Biochemist: The target is a Cdc6 C-terminal domain-containing protein from Bilateria.

Target sequence: MLSGAGGEDSFPLQQKLVVCSLLLLTQQSKIKEVTLGKLHETYSKVCRKQQMPAVGQSECLSLCQLLETRGIVGLKKSKEARLTKVSLKIAERDIEHAFKDKVLIGNILHAGI

Starting minibinder: SPLSEEEAREARRLFVEEMREAKENGASEDDLFSILINYVLYFLDYGASRSAARVVRIYERFVQ

The predicted pose of the binder on its target:
């Protein structure tokens, strides 16, 4: 995996924001694919939190296509662009690593989240 | 240059500590979300997508 290799400028900011948004969506649910429309909605919220202007849905699709050429996301085209399916090419083992920190998770629950 | 496993583990530990402190100080869910975004972006800059995914899962425990 070549994304994020090296320092802070090795990965264009808008592409990072899209990947961040895709992680948020796919790690919250057990769904491995999201629509472009849902992705763009989450991406717009992330941009707001980062005080960055959000690009429109068609530009967001272009960002996803760039990520696809880098092997980071998968795209399944649809007649309607909003329904294009976007998936992250991260192995499910990343989720299993989250449970490896059971002690930390237990401390969070104990502290009365 | 990617993060070592030790560096990634330390950054994840710092994430949990920062979330806990923020929540104890009355931080809003929006503030906690901003902390999460910053760490996810940090991990992505260093190619640590697995650590980025892990902090998203940990975050859910703070806000559920």

Structural biologist: All structures here are modelled, so every effect on binding is a prediction, not a measurement.

Biochemist: The first trial is Phe62→Leu in the binder's third helix, where the phenylalanine has no steady target contact. Does it disrupt the predicted association?

Structural biologist: Yes, severely. Leucine makes no lasting contact either, and the binder shifts position. The contacts don't explain the loss, and the starting design remains the running best.

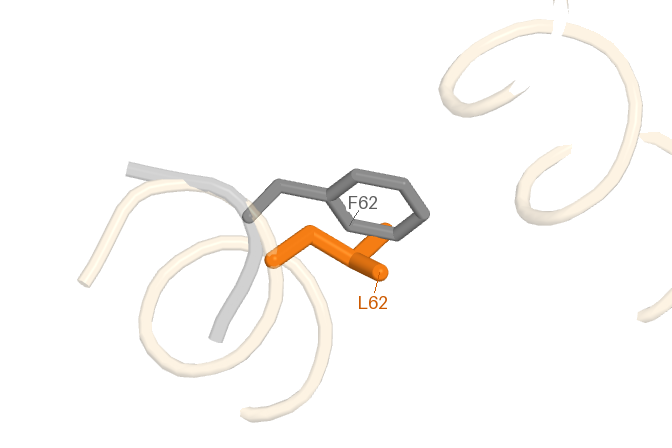
Phe62→Leu, with no target residue close enough to draw; close-ups show old side chains gray, new ones orange and target residues blue. Dashes in these pictures mark polar contacts in a single prediction; the text counts only contacts that most of the models share.

Biochemist: Ala52, in the same helix, just grazes the target's Leu23. In your opinion, does Ala52→Leu push predicted affinity up or down?

Structural biologist: Far down. The variant has no reliably placed binding position. There may be room here only for a small side chain.

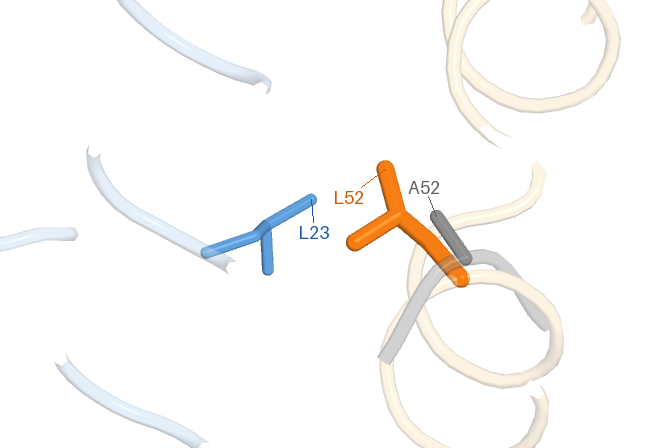
Ala52→Leu beside target Leu23.

Biochemist: Next come Arg50→Asp and Arg54→Met, at third-helix positions without steady target contacts. Relative to the running best, would they be expected to raise or lower binding?

Structural biologist: Lower it, most likely. The binder shifts, Asp50 brushes the target's Ile95, and Met54 finds no partner. Binder Tyr39 and Tyr42 reach target Leu2, while binder Asp30 loses packing with target Lys49. Neither change can be blamed individually.

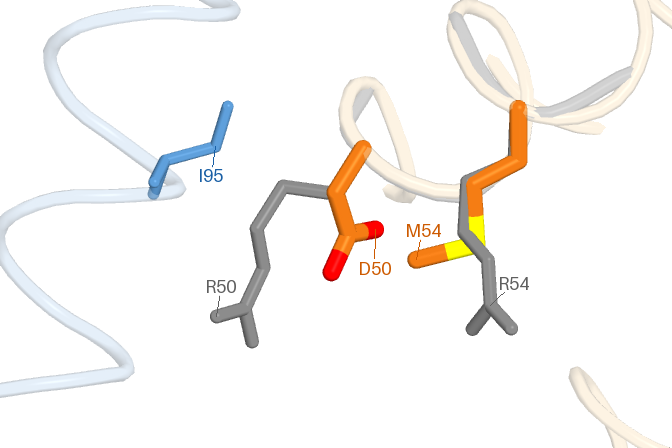
Arg50→Asp and Arg54→Met, with target Ile95.

Biochemist: Could Arg54→Gln alone, replacing that same unengaged arginine, give a tighter predicted hold?

Structural biologist: No, a looser one. The binder moves, and glutamine only skims the target's Ala98. Losing the positive charge may matter in this design, but the contacts give no clear reason.

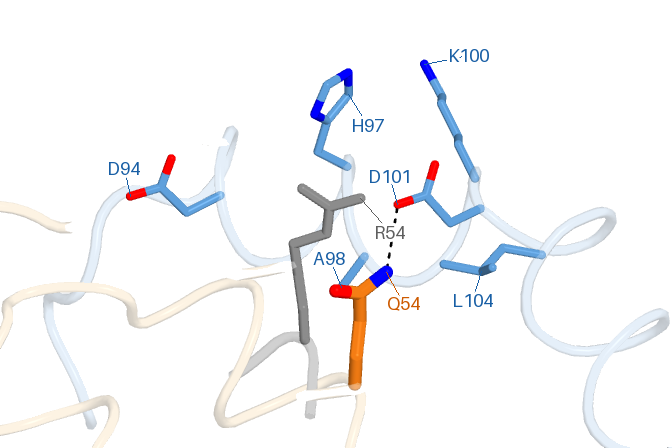
Arg54→Gln near target His97, Ala98 and Asp101.

Biochemist: In the second helix, Phe33 lies against the target's Leu24, Lys45 and Lys49, and Asp45 forms a salt bridge with target Lys16. Do Phe33→Asp and Asp45→Tyr together strengthen predicted binding?

Structural biologist: No, it gets much weaker, and the complex becomes uncertain. One change puts charge on a hydrophobic contact and the other removes a salt-bridge partner; either could be responsible.

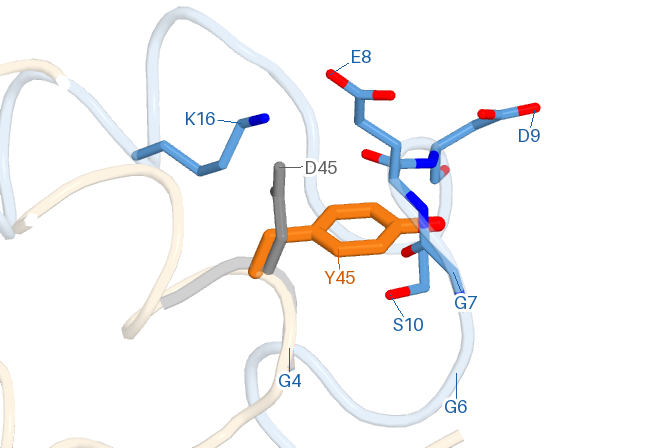
Asp45→Tyr near target Glu8, Asp9 and Lys16.

Biochemist: Now Asp45→Lys, again replacing the partner of target Lys16, comes with Lys23→Tyr, at a first-helix position without steady contact. Does this pair disrupt the modelled association?

Structural biologist: Yes, badly, leaving no dependable placement. Lysine could repel the target's Lys16. Both replacements of Asp45 fit a need for negative charge there, though neither comes alone.

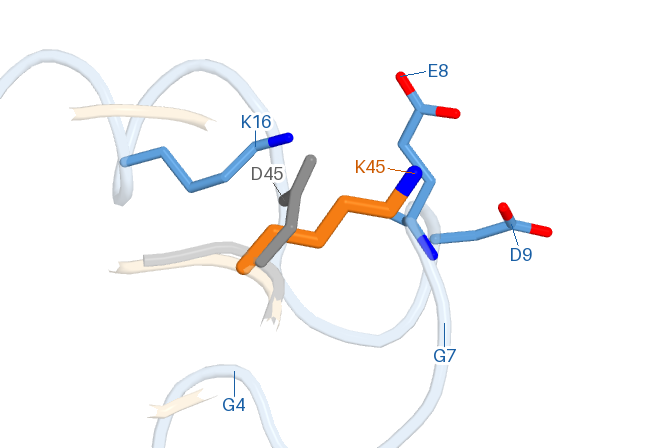
Asp45→Lys near target Glu8, Asp9 and Lys16.

Biochemist: Arg57, in the third helix, lightly touches the target's Gln27. Which way do you think Arg57→Tyr pushes predicted affinity?

Structural biologist: Sharply down. Where the binder sits becomes unclear. A rigid ring may be a poor substitute for a long, flexible, charged side chain, though such a faint original contact explains little.

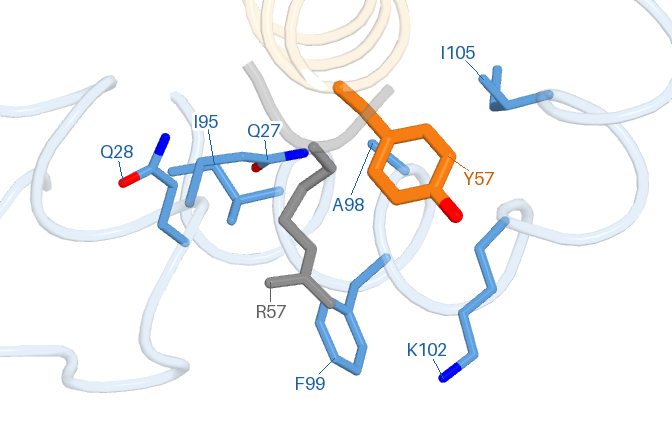
Arg57→Tyr near target Gln27, Ala98 and Phe99.

Biochemist: Phe33→Leu replaces the ring lying against target Leu24, Lys45 and Lys49. Would that be expected to raise or lower binding relative to the running best?

Structural biologist: Raise it, most likely, so this becomes the running best. Leucine keeps target Leu24 and Lys49 but lets go of Lys45. Binder Ile37 reaches target Cys20, and Arg54 engages target His97 and Asp101, although Asp30 loses packing with target Lys49 and Leu44 with target Leu23. A smaller hydrophobic side chain may let the helix settle better.

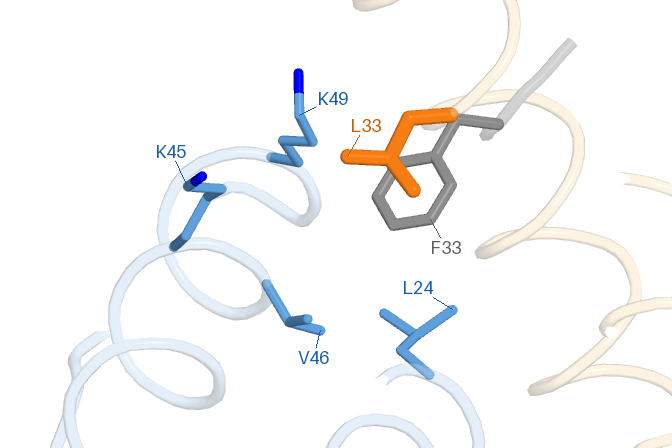
Phe33→Leu among target Leu24, Lys45, Val46 and Lys49.

Biochemist: Arg54 now has a hydrogen bond to target His97 and a salt bridge to target Asp101, while Glu17 in the first helix has no steady contact. Could Glu17→Lys with Arg54→Gln tighten the predicted hold?

Structural biologist: No, it stays similar, and the running best stands. Lys17 is unengaged, and Gln54 hydrogen-bonds to the backbone of target Ala98. Binder Arg20 and Arg57 reach target Ala111 and Phe99 respectively, while Tyr59 leaves target Gln28. The new contacts may offset the lost ones.

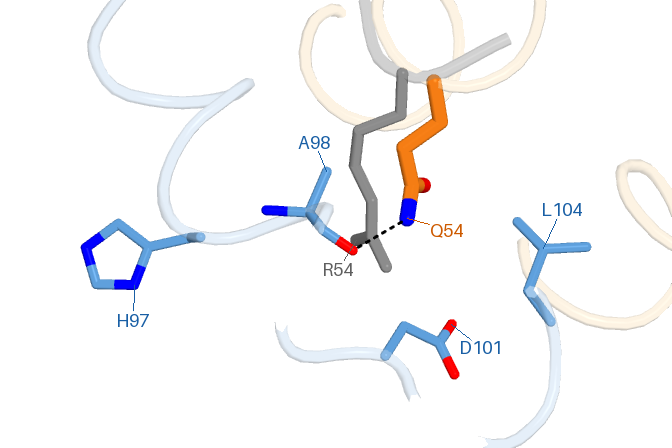
Arg54→Gln near target His97, Ala98 and Asp101.

Biochemist: Leu36 in the second helix rests on target Leu24, and Ile58 in the third on target Ile105. Do Leu36→Met and Ile58→Val strengthen modelled binding?

Structural biologist: No, it weakens greatly. Methionine still meets Leu24, but the shorter valine loses Ile105. The binder shifts, taking its Leu44 off target Cys20 and its Arg54 off target His97. Poorer hydrophobic fit is plausible, from either change.

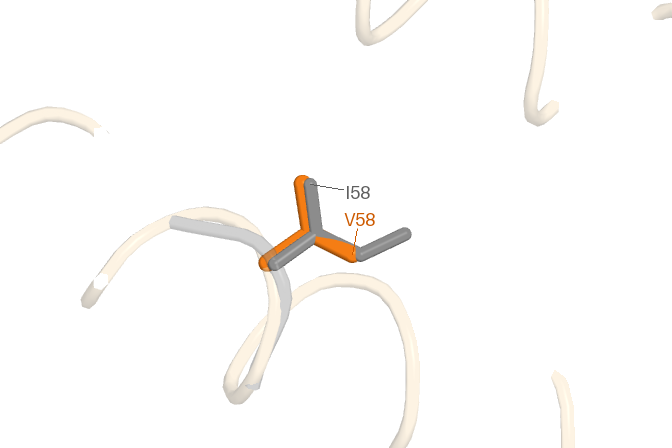
Ile58→Val, with no target residue close enough to draw.

Biochemist: Val40, midway along the second helix, sits against the target's Cys20. Does Val40→Ala disrupt the predicted association?

Structural biologist: Yes, strongly. Alanine hardly reaches Cys20, and binder Arg54 loses packing with target His97. Removing two methyl groups probably leaves a gap in the hydrophobic center of the interface.

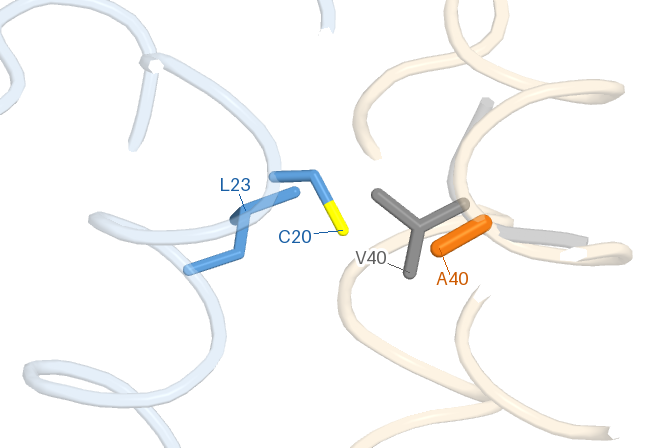
Val40→Ala beside target Cys20 and Leu23.

Biochemist: Arg20, in the first helix, touches target Ile113. Arg57 now hydrogen-bonds to target Gln27 and touches target Ala98. What's your view of Arg20→Pro with Arg57→Val: predicted affinity up or down?

Structural biologist: Well down. Proline keeps Ile113 and valine meets target Ala98 and Phe99, but the Gln27 bond goes, and binder Leu44 leaves target Cys20. Proline also tends to break helices, so the cause could lie at either position.

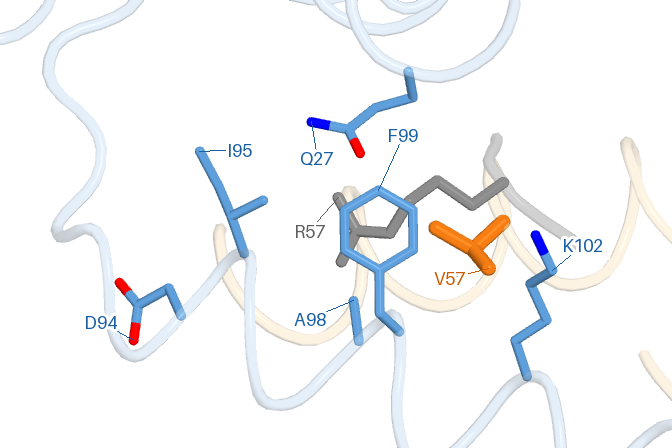
Arg57→Val near target Gln27, Ala98 and Phe99.

Biochemist: Leu44, in the second helix, nestles against target Lys16, Val19 and Cys20. Compared with the running best, should we expect Leu44→Trp to raise or lower binding?

Structural biologist: Lower it, most likely, and by a lot. No trustworthy arrangement of the complex emerges. Tryptophan is probably too bulky for a space that leucine already fills.

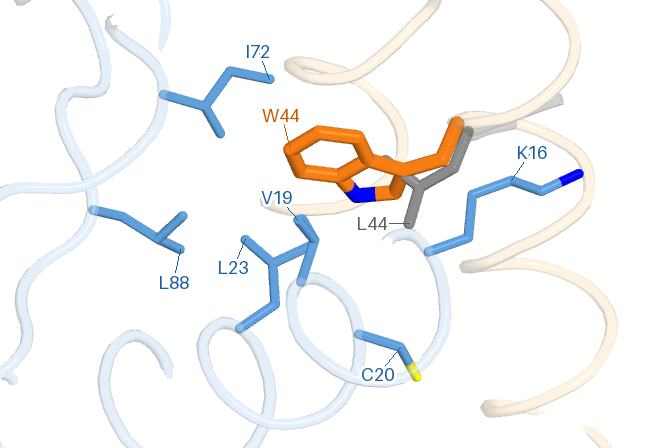
Leu44→Trp among target Lys16, Val19, Cys20 and Leu23.

Biochemist: In the third helix, Ser49 grazes target Asp94, and Val56 lies against target Leu23, Leu24 and Gln27. Could Ser49→Ile with Val56→Ile give a tighter predicted hold?

Structural biologist: Yes, a tighter hold, and both are carried forward in the running best. Ile56 keeps valine's partners, Ile49 brushes target Leu23, and binder Leu44 regains that leucine. Meanwhile, binder Leu33 leaves target Leu24, and Arg54 comes away from target His97 and Asp101. Extra hydrophobic bulk around Leu23 may help, but I can't divide the credit.

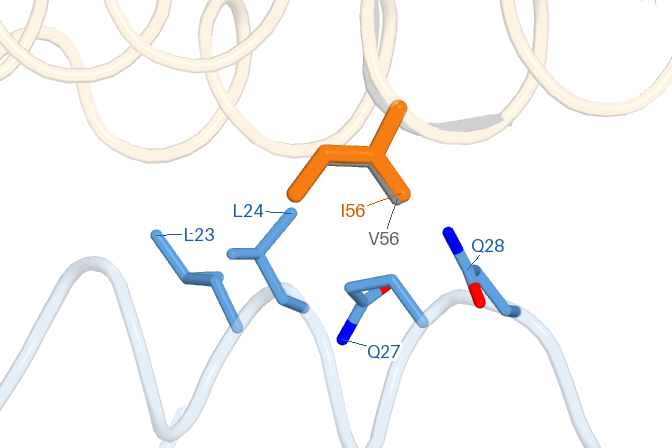
Val56→Ile beside target Leu23, Leu24, Gln27 and Gln28.

Biochemist: Ser51 and Arg61, also in the third helix, have no steady target contacts. Do Ser51→Gln and Arg61→Glu strengthen predicted binding?

Structural biologist: No, it stays roughly where it was, and neither is kept. Gln51 is free, while Glu61 touches target Ile105. Binder Ile58 and Phe62 reach target Ile105 and Leu109 respectively, but Asp45 loses packing with target Lys16. These peripheral gains seem to add little overall.

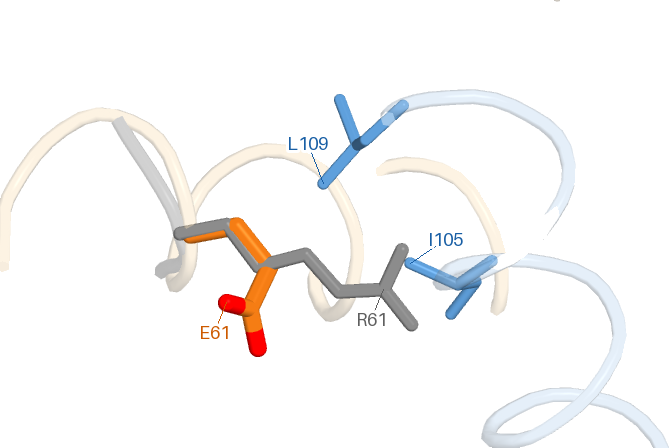
Arg61→Glu near target Ile105 and Leu109.

Biochemist: Leu41, in the second helix, fits among target Lys16, Leu17, Cys20 and Gln50. Does Leu41→Glu disrupt the modelled association?

Structural biologist: Yes, heavily. Glutamate stays by Lys16 and hydrogen-bonds to Gln50, but abandons Leu17 and Cys20. Binder Asp45 also loses packing with Lys16, while Arg12 gains a salt bridge to target Asp101. The polar gains apparently can't repay the lost hydrophobic contact and the cost of partly burying a charge.

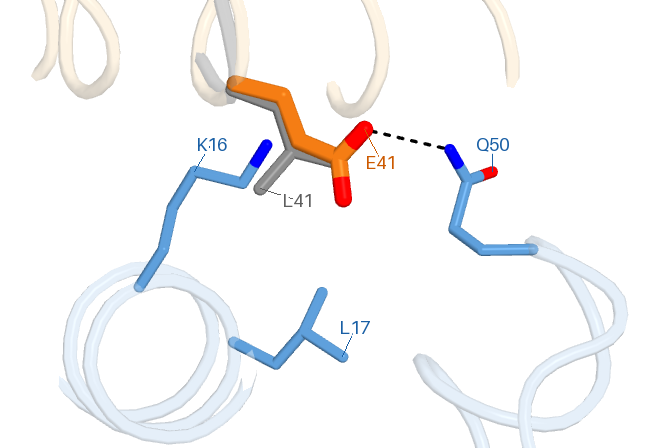
Leu41→Glu beside target Lys16, Leu17 and Gln50.

Biochemist: Val40 touches target Cys20, and Glu60 in the third helix touches target Gln28. Would you say Val40→Ile with Glu60→Asn moves predicted affinity up or down?

Structural biologist: Neither direction, it seems, so the running best is unchanged. The binder shifts, Ile40 adds target Leu24 to Cys20, and Asn60 hydrogen-bonds to the backbone of Gln28. Position 40 appears to tolerate slightly more bulk, at least in this pairing.

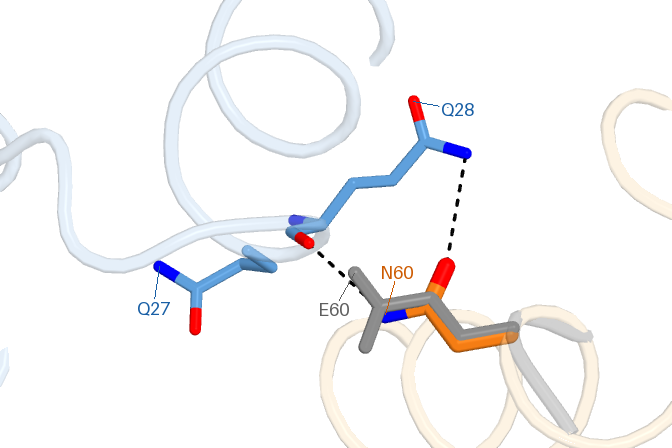
Glu60→Asn beside target Gln27 and Gln28.

Biochemist: Neither Ser51 nor Arg54 has a steady contact in the running best. Would Ser51→Gln with Arg54→Ala be expected to raise or lower binding?

Structural biologist: Neither; it would likely be unchanged, and the pair isn't kept. Both new residues meet target Ala98, and Ala54 also meets target Phe99. Binder Arg57 bonds to target Gln27 and Glu92, while Asp45 loses packing with target Lys16. Arg54 looks dispensable in this setting, despite the cost of replacing it in the starting design.

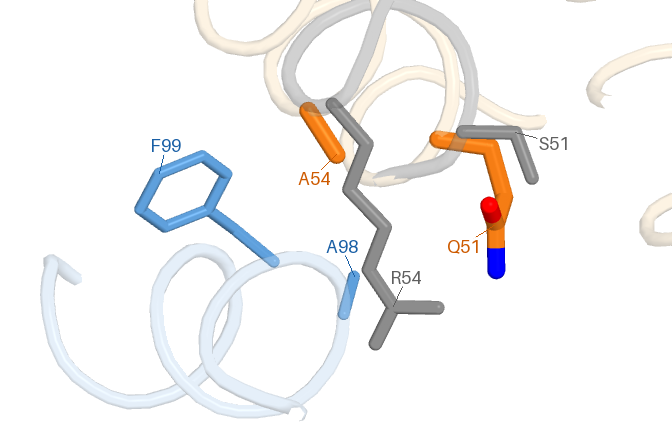
Ser51→Gln and Arg54→Ala near target Ala98 and Phe99.

Biochemist: Leu41→His replaces the leucine among target Lys16, Leu17, Cys20 and Gln50, and Arg50→Asn replaces an arginine with no steady contact. Could they tighten the predicted hold?

Structural biologist: No, it is far looser, and the binder's placement is in doubt. Histidine, like glutamate, may be too polar for position 41, though the change at binder position 50 could contribute.

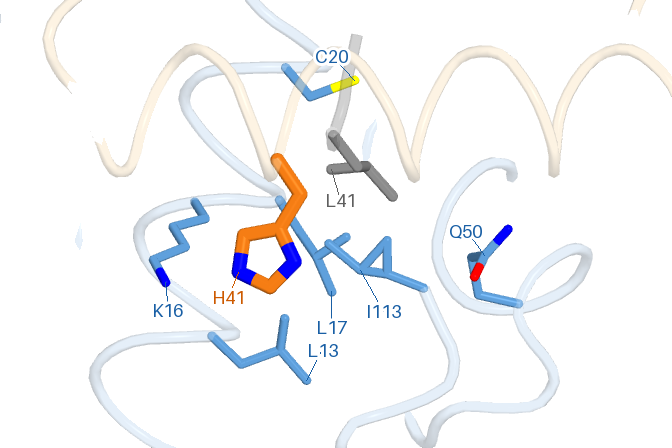
Leu41→His among target Lys16, Leu17, Cys20 and Gln50.

Biochemist: Which design comes out best overall?

Structural biologist: The one carrying Phe33→Leu, Ser49→Ile and Val56→Ile. It is predicted to bind far better than the start, with a confidently modelled interface.

Final sequence: SPLSEEEAREARRLFVEEMREAKENGASEDDLLSILINYVLYFLDYGAIRSAARVIRIYERFVQ

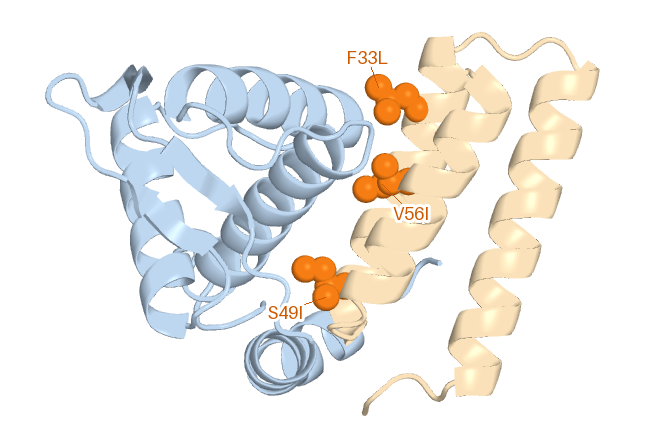
The whole final complex, with the target pale blue, the binder pale orange and side chains that differ from the start as orange spheres.

Biochemist: So what does this target want from a binder?

Structural biologist: The predictions favor a well-fitted strip of medium-sized hydrophobic side chains. From the binder's second helix, Leu36, Ile37, Val40, Leu41 and Leu44 cover the target's surface around Leu17, Val19, Cys20, Leu23, Leu24 and Val46. Leucine is preferred to phenylalanine at binder position 33, against target Lys49, and position 40 takes valine or, apparently, isoleucine. From the third helix, Ile56 covers target Leu23, Leu24 and Gln27, though its predicted benefit is seen only together with Ile49.

Polar partners line the rim. Binder Asp30 and Asp45 form salt bridges with target Lys49 and Lys16 respectively, and Asn38 hydrogen-bonds to target Gln50. Binder Ala53 and Glu60 rest against target Gln27 and Gln28. Of these, only Asp45 and Glu60 are varied, and never alone.

The predictions argue against shrinking binder Val40, enlarging Ala52 or Leu44, putting polar groups at position 41, and probably giving up the acid at 45. They also favor keeping Arg57 and Phe62, whose replacement is costly for reasons the contacts don't reveal. Extra contacts with the target's C-terminal stretch bring no clear predicted gain in themselves; the fit around its Cys20, Leu23 and Leu24 seems to matter more.